# Designing a minibinder against a DinB-like protein

Our target is a DinB-like domain-containing protein from Chloroflexota.

Target sequence: MTPEQKRIQNYLMGQGSKYSFDELWPRAVSARLQMIDEIQGLTQEQADFSFDKDEWTIAEVLHHVIASTARVTEVVELLANGEIPDTEGVEPPREPADVGINILIGKITEGAINWAVMTSRLPKGSDESLTSSHSFFGELNSGAWYMFQRVHDLDHIGQITACKQHPDYPDGV

Starting binder: MERLYRIIKIFIRLLKALKNPEAEEAADKLSELAKDKNLEEIKKFAEDFAKNADEEVKAILNNLLKVIKAYLDGDL

Backbone model:
């Protein structure tokens, strides 16, 4: 674990320890809505743009976020209810998107709705000592995993905006 | 109170993201009530609408009600 990864783990655990899910909820949802704003109305050409072969396309970023969110949603609810889940698939590798941009936007939006539904089921209190391991950030409790969703969304928003700000990014007309 | 209304706008956008008529009705009404900044009418609407709402709309409105309660209790 790098010093920066350890710093992020400490931040997430601190947020999860200090705040309830009702207090964390607006911050997590706000990040997802920001991502939705960045991708509304994109053309397929824009979604498939890559300014460097080693840089992900927006379509690939969204494909990754969809898969990661589905797993993190499960991890949070299981931990909050006293179960220790595996965390396979919370950080999936780069993969091509199999579907077009309009479907990807719909699935990102569906992920936000599923997150809200999951949040409504969370217990008022949970065992903060119960953790499951993230490959980069180590042991995280349910509150830390909840806040991880915000950090993950913000990181990928930065990736999306980098594509959009590149001089060769298609105009969408 | 400014923070609370920013959060209410997030809930309105989440409802619109569902892309169904019931969610759009709830979002439109909440948008209208938010302009008047009448928190009691927002709370009453959300409570009444959630009673017979589809599960996804109900979950969103119940989360909004939790945030409003936290604000009124001084915890937000």
């Amino acid at each position: 674990m790098t010093p920066e990864q350890k710093r992020i783990q400490n931040y997430l655990m601190g947020q999860g320890s200090k705040y309830s899910f009702d207090e964390l909820w607006p911050r997590a949802v706000s990040a997802r809505l920001q991502m939705i704003d960045e991708i509304q109305g994109l053309t397929q050409e824009q979604a498939d743009f890559s300014f460097d072969k080693d840089e992900w396309t927006i379509a690939e970023v969204l494909h990754h976020v969809i898969a990661s969110t589905a797993r993190v949603t499960e991890v949070v609810e299981l931990l909050a209810n006293g179960e220790i889940p595996d965390t396979e698939g919370v950080e999936p590798p780069r993969e091509p998107a199999d579907v077009g941009i309009n479907i990807l936007i719909g699935k990102i939006t569906e992920g936000a709705i599923n997150w809200a539904v999951m949040t409504s089921r969370l217990p008022k209190g949970s065992d903060e000592s119960l953790t499951s391991s993230h490959s980069f950030f180590g042991e995280l409790n349910s509150g830390a995993w909840y806040m991880f969703q915000r950090v993950h969304d913000l990181d990928h928003i930065g990736q999306i905006t980098a594509c959009k700000q590149h001089p060769d990014y298609p105009d969408g007309v | 109170m400014e923070r609370l209304y920013r959060i209410i706008k997030i809930f309105i956008r989440l409802l619109k993201a569902l892309k169904n008529p019931e969610a759009e009705e709830a979002a439109d009404k909440l948008s209208e009530l938010a302009k008047d900044k009448n928190l009691e009418e927002i709370k009453k609407f959300a409570e009444d609408f959630a009673k017979n709402a589809d599960e996804e709309v109900k979950a969103i409105l119940n989360n909004l009600l939790k945030v409003i309660k936290a604000y009124l209790d001084g915890d937000l």

Every structure and effect we discuss is a model's prediction, plausible but untested by experiment.

## 1. N63H

N63H: no real change in predicted binding. We swap an amide on the binder's fourth helix for an imidazole ring. The model cannot place the binder reliably with either side chain, so we have no contacts to compare, and the starting sequence remains our working design.

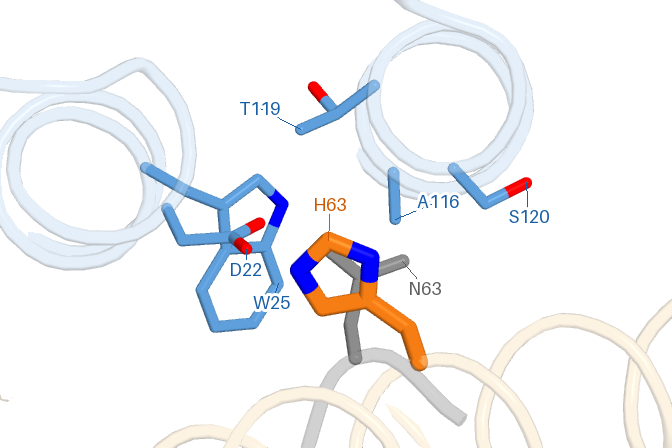
N63H near target Asp22, Trp25, Ala116 and Ser120, with the old side chain gray, the new one orange and target residues blue. The close-ups each come from a single predicted structure, whose polar contacts are dashed; the description keeps to bonds found in a majority of the models.

## 2. I60Y

Under I60Y, we expect the interface to become weaker. Here a branched hydrocarbon on the same helix gives way to a larger aromatic ring with a hydroxyl. Neither version docks convincingly, so contacts cannot tell us why. We keep Ile60.

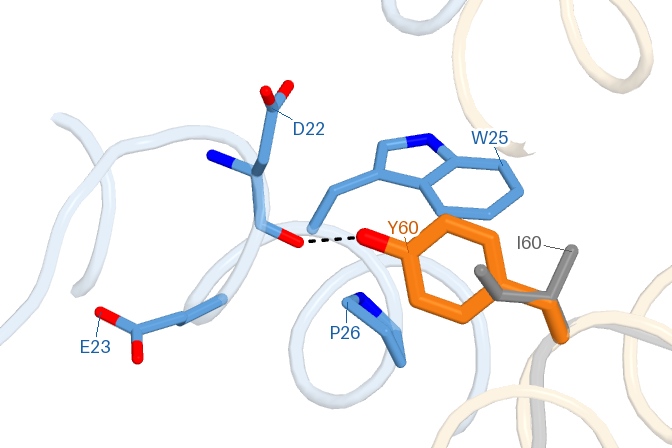
I60Y near target Asp22, Glu23, Trp25 and Pro26, with the old binder laid onto the new pose.

## 3. I10Q

With I10Q, predicted binding improves greatly over the working design. For the first time the binder settles into a well-defined position, with Gln10, on its first helix, resting against the target's Val29 and Leu33.

Why would a polar residue help beside two hydrophobic ones? Perhaps because glutamine is slimmer near the backbone than isoleucine: its methylenes can lie on that surface while its amide stays free for water or a polar partner. We carry I10Q forward.

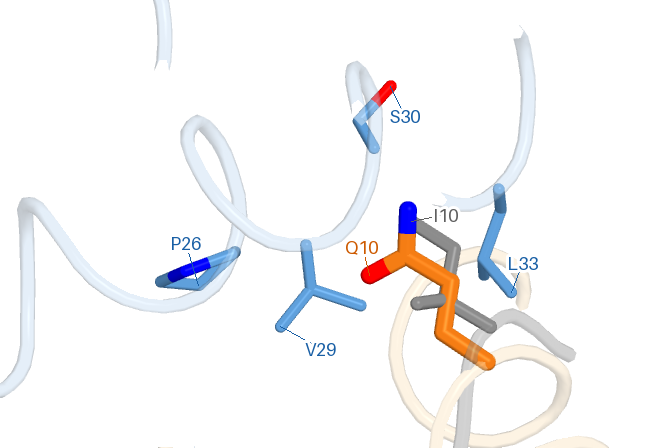
I10Q beside target Pro26, Val29, Ser30 and Leu33.

## 4. K66L

For binding to the target, K66L is predicted to be highly detrimental. In the working design, Lys66 on the fourth helix lies against the target's Asp22 and hydrogen-bonds to the backbone of Ser120. Leucine has no donor in its side chain and no positive charge to complement an aspartate. That probably explains why the binder no longer finds a clear position. Lys66 stays.

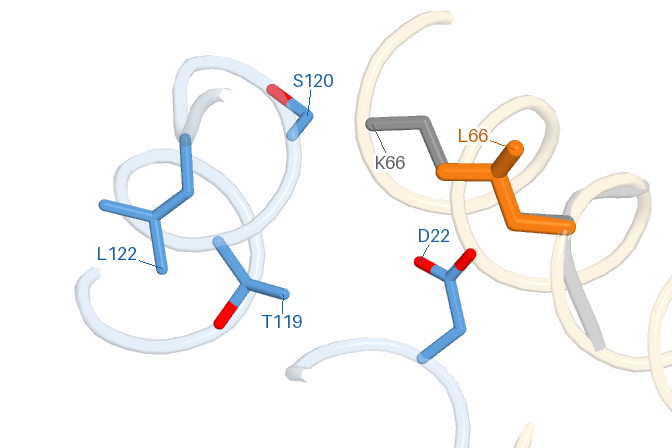
L66 of the K66L variant, laid onto the earlier pose, near target Asp22, Thr119, Ser120 and Leu122.

## 5. L14F

L14F: a much worse binder, the model predicts. Leu14, on the first helix, nestles among the target's Trp25, Val29 and Ile113. Phenylalanine is hydrophobic too, yet with it the docking becomes uncertain. I read this as a matter of shape, with a flat, rigid ring poorly suited to the space leucine fills. We keep Leu14.

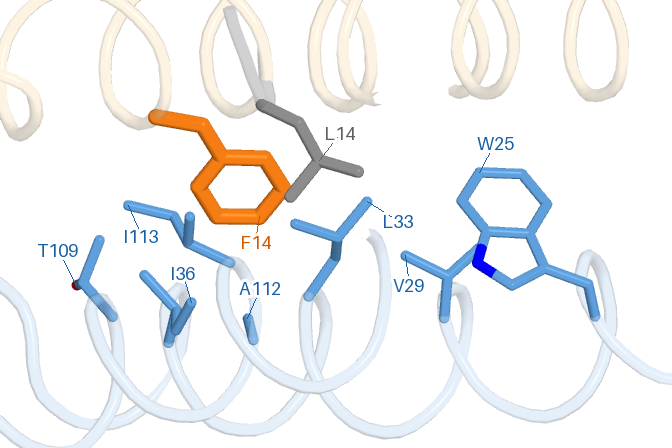
L14F among target Trp25, Val29, Leu33 and Ile113.

## 6. R13I

Under R13I, the modelled interface becomes far weaker. The binder's Arg13 does two jobs from the first helix: it leans on the target's Leu33 and forms a salt bridge with Asp37. Isoleucine offers a greasy surface but has neither the reach nor the charge for that bridge, a likely reason the binding mode dissolves. Arg13 stays.

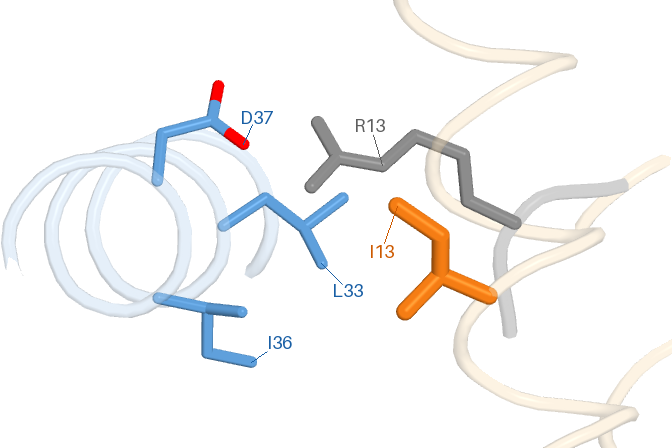
R13I beside target Leu33, Ile36 and Asp37.

## 7. I7L

With I7L, predicted binding deteriorates sharply against the working design. Ile7, early in the first helix, sits against the target's Pro26. We have only moved a branch point by one carbon, and yet the model can no longer seat the binder. The fit may be sensitive to shape, but that contact hardly explains so large an effect. We keep Ile7.

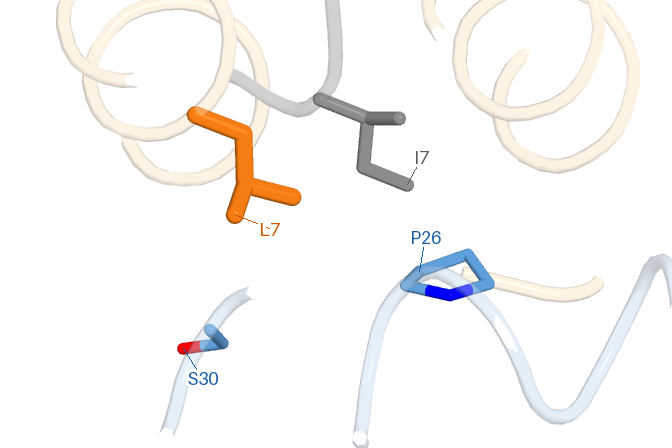
I7L near target Pro26 and Ser30.

## 8. D75Y

D75Y is computed to be very detrimental to binding. Asp75, in the binder's terminal loop, lies close to the target's Glu23, so you might expect that removing one of two negative charges would help. With tyrosine, though, there is no dependable placement at all. The contacts don't account for this, and we leave Asp75 alone.

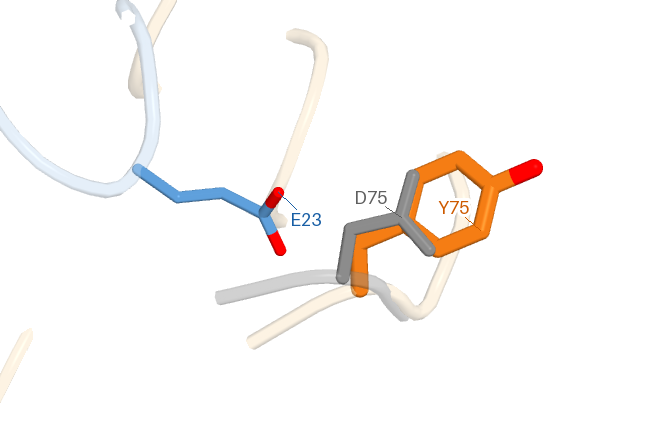
D75Y near target Glu23, with the variant laid onto the earlier pose.

## 9. Q10K

Q10K: a far worse binder in the prediction. Lysine, like glutamine, has a slender chain that could lie along the target's Val29 and Leu33, but the defined pose disappears. Since isoleucine gives no clear pose either, this spot seems to prefer a neutral polar tip to both a charge and a branched hydrocarbon. Gln10 stays.

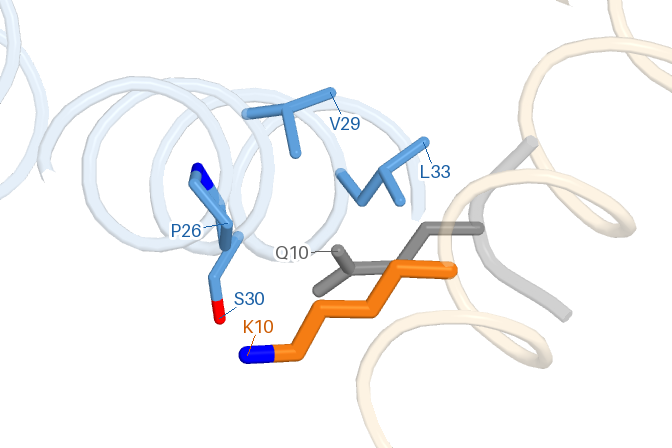
Q10K beside target Pro26, Val29, Ser30 and Leu33.

## 10. A59E

Under A59E, we expect a much weaker interface. Ala59, on the fourth helix, presses its methyl group against the target's Val117. Glutamate brings extra length and a charge to that close, nonpolar contact, and the model loses track of where the binder belongs. There may simply be no room. We keep the alanine.

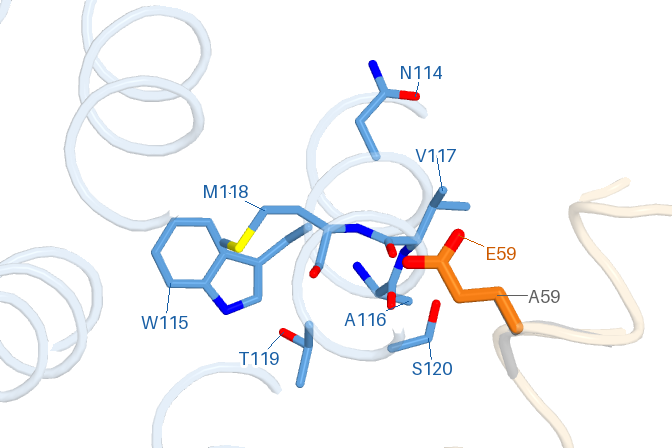
A59E near target Ala116, Val117 and Ser120, with the variant laid onto the earlier pose.

## 11. A59Y

With A59Y, computed binding falls far below that of the working design. Tyrosine is uncharged and could in principle cover more of the target's Val117 than alanine does, but again no reliable complex forms. Two chemically different replacements give the same result, which points to size as the shared problem. Ala59 stays.

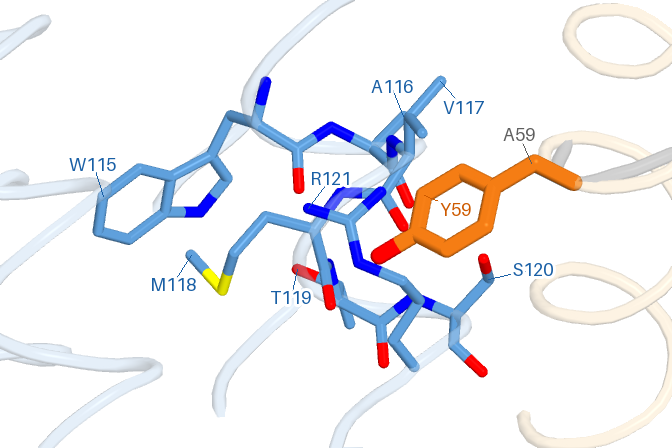
A59Y near target Ala116, Val117, Ser120 and Arg121, with the variant laid onto the earlier pose.

## 12. L76F

For predicted binding, L76F is detrimental. Leu76, the binder's last residue, only grazes the target's Pro26, and the bigger phenylalanine holds no consistent contact. Elsewhere the binder's Asn63 comes to rest on the target's Trp25, but that apparently does not compensate. A larger ring buys us nothing here, so we keep Leu76.

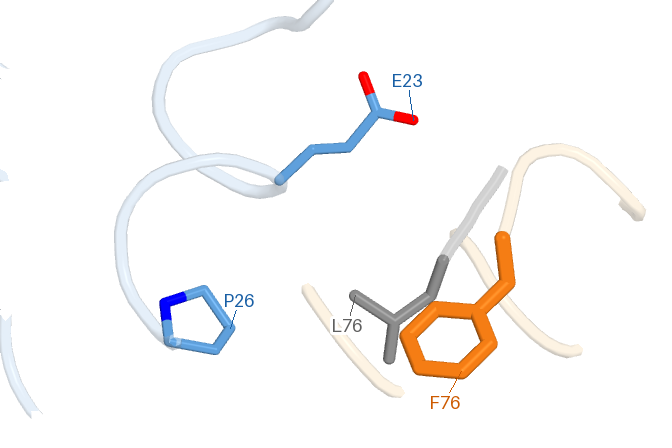
L76F near target Glu23 and Pro26.

## 13. R13V

R13V: a much worse binder, by the model's estimate. Valine is too short and nonpolar to replace arginine's salt bridge with the target's Asp37, and the packing on Leu33 vanishes along with the pose. This echoes isoleucine, and suggests that the position needs reach and positive charge. We stay with Arg13.

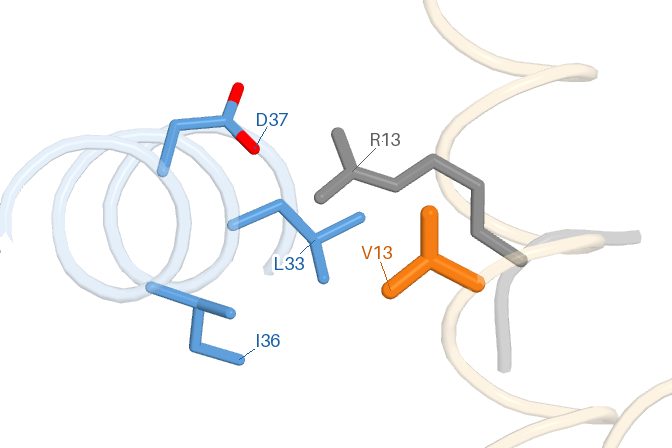
R13V beside target Leu33, Ile36 and Asp37.

## 14. V67A

Under V67A, the predicted interface becomes weaker. Val67, on the fourth helix, brushes the target's Asp22, Trp25 and Pro26, while alanine keeps no lasting hold on them.

We do gain contacts elsewhere: the binder's Gln10 hydrogen-bonds to Ser30, its Leu14 meets Ala112, and its Asn63 meets Trp25. So new contacts need not mean a better design, and valine's light touch may be filling useful space. Val67 stays.

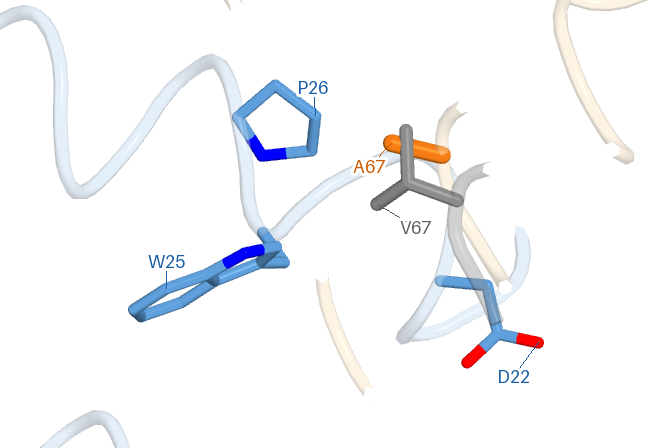
V67A beside target Asp22, Trp25 and Pro26.

## 15. N63G

With N63G, predicted binding improves greatly over the working design. Asn63 lies against the target's Ser120 and hydrogen-bonds to the backbone of Ala116 and Ser120. Glycine gives all that up, and its own backbone hydrogen-bonds to the target's Trp25.

Now the binder shifts. Its Gln10 gains hydrogen bonds to Asp37 and the backbone of Leu33, and its Phe11 settles onto Leu33. In exchange, Ile7 leaves the target's Pro26, Gln10 leaves Val29, and Arg13 leaves Leu33.

Glycine usually costs a helix some stability, but here the absent side chain probably lets the fourth helix approach in a way that asparagine, and presumably histidine, cannot. We carry N63G forward alongside I10Q.

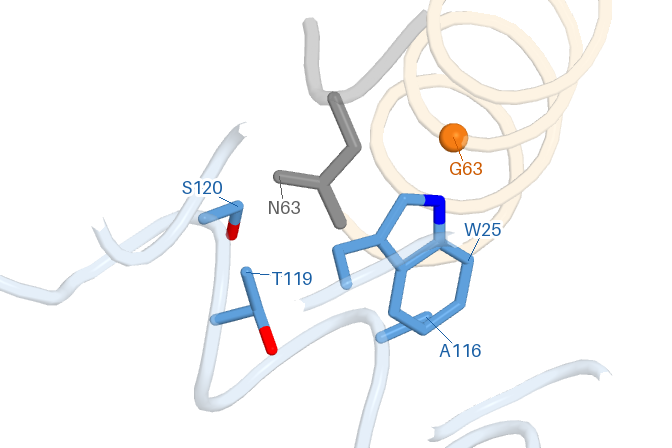
N63G near target Trp25, Ala116, Thr119 and Ser120.

## 16. V67H

For binding to the target, V67H is predicted to be strongly detrimental. In the shifted working design, Val67 packs against the target's Trp25 and Pro26. Histidine still touches Trp25 but trades Pro26 for Asp22, and the binder adopts a different pose. Taken with the earlier alanine result, this suggests a spot suited to a medium-sized, nonpolar side chain. We keep Val67.

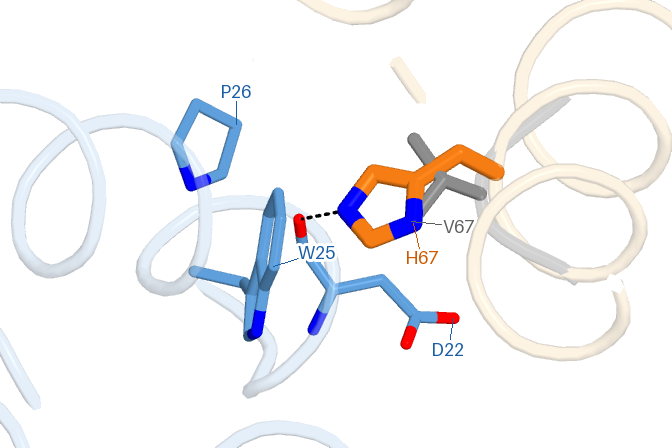
V67H beside target Asp22, Trp25 and Pro26, with the old binder laid onto the new pose.

## What this target wants

Our best design carries I10Q + N63G. It has a confidently modelled interface and is predicted to bind far better than the starting sequence.

Final binder: MERLYRIIKQFIRLLKALKNPEAEEAADKLSELAKDKNLEEIKKFAEDFAKNADEEVKAILNGLLKVIKAYLDGDL

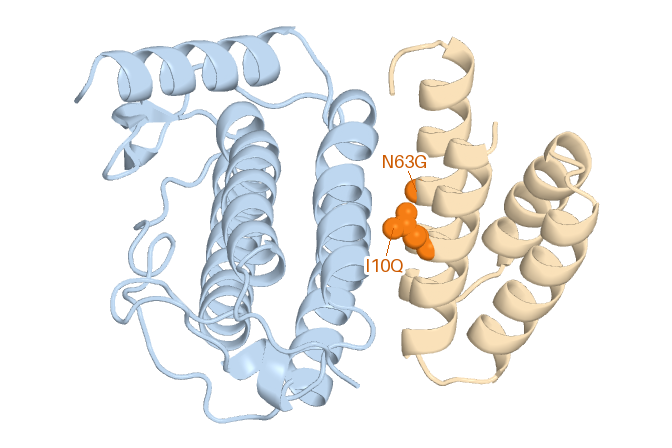
The whole final complex, with the target pale blue, the binder pale orange and the side chains that differ from the start as orange spheres.

The predictions favor two helices laid across a largely hydrophobic surface, with polar anchors at its edges. On the binder's first helix, they favor a neutral amide at position 10 and a long, positive side chain at 13, both reaching the target's Asp37. Next to these, Phe11 covers the target's Trp25 and Leu33, Leu14 fits against Ala112 and Ile113, and Leu18 also meets Ile113.

On the fourth helix, they favor small residues at the close approaches: alanine at 59, against the target's Ala116 and Val117, and glycine at 63, by Trp25. The binder's Ile60 meets Ile113, its Val67 rests on Trp25 and Pro26, and its Lys66 forms a salt bridge with Asp22. Beyond the helix, Leu76 lies on the target's Pro26 and Arg27.

As for what to avoid, remember that most edits are tested before the pose shifts. With that caveat, the predictions argue against hydrophobic replacements for Arg13 and Lys66, lysine or isoleucine at 10, and bulk at 59. They also disfavor aromatic rings at 14, 60, 75 and 76, leucine at 7, and either shrinking Val67 or giving it a polar ring.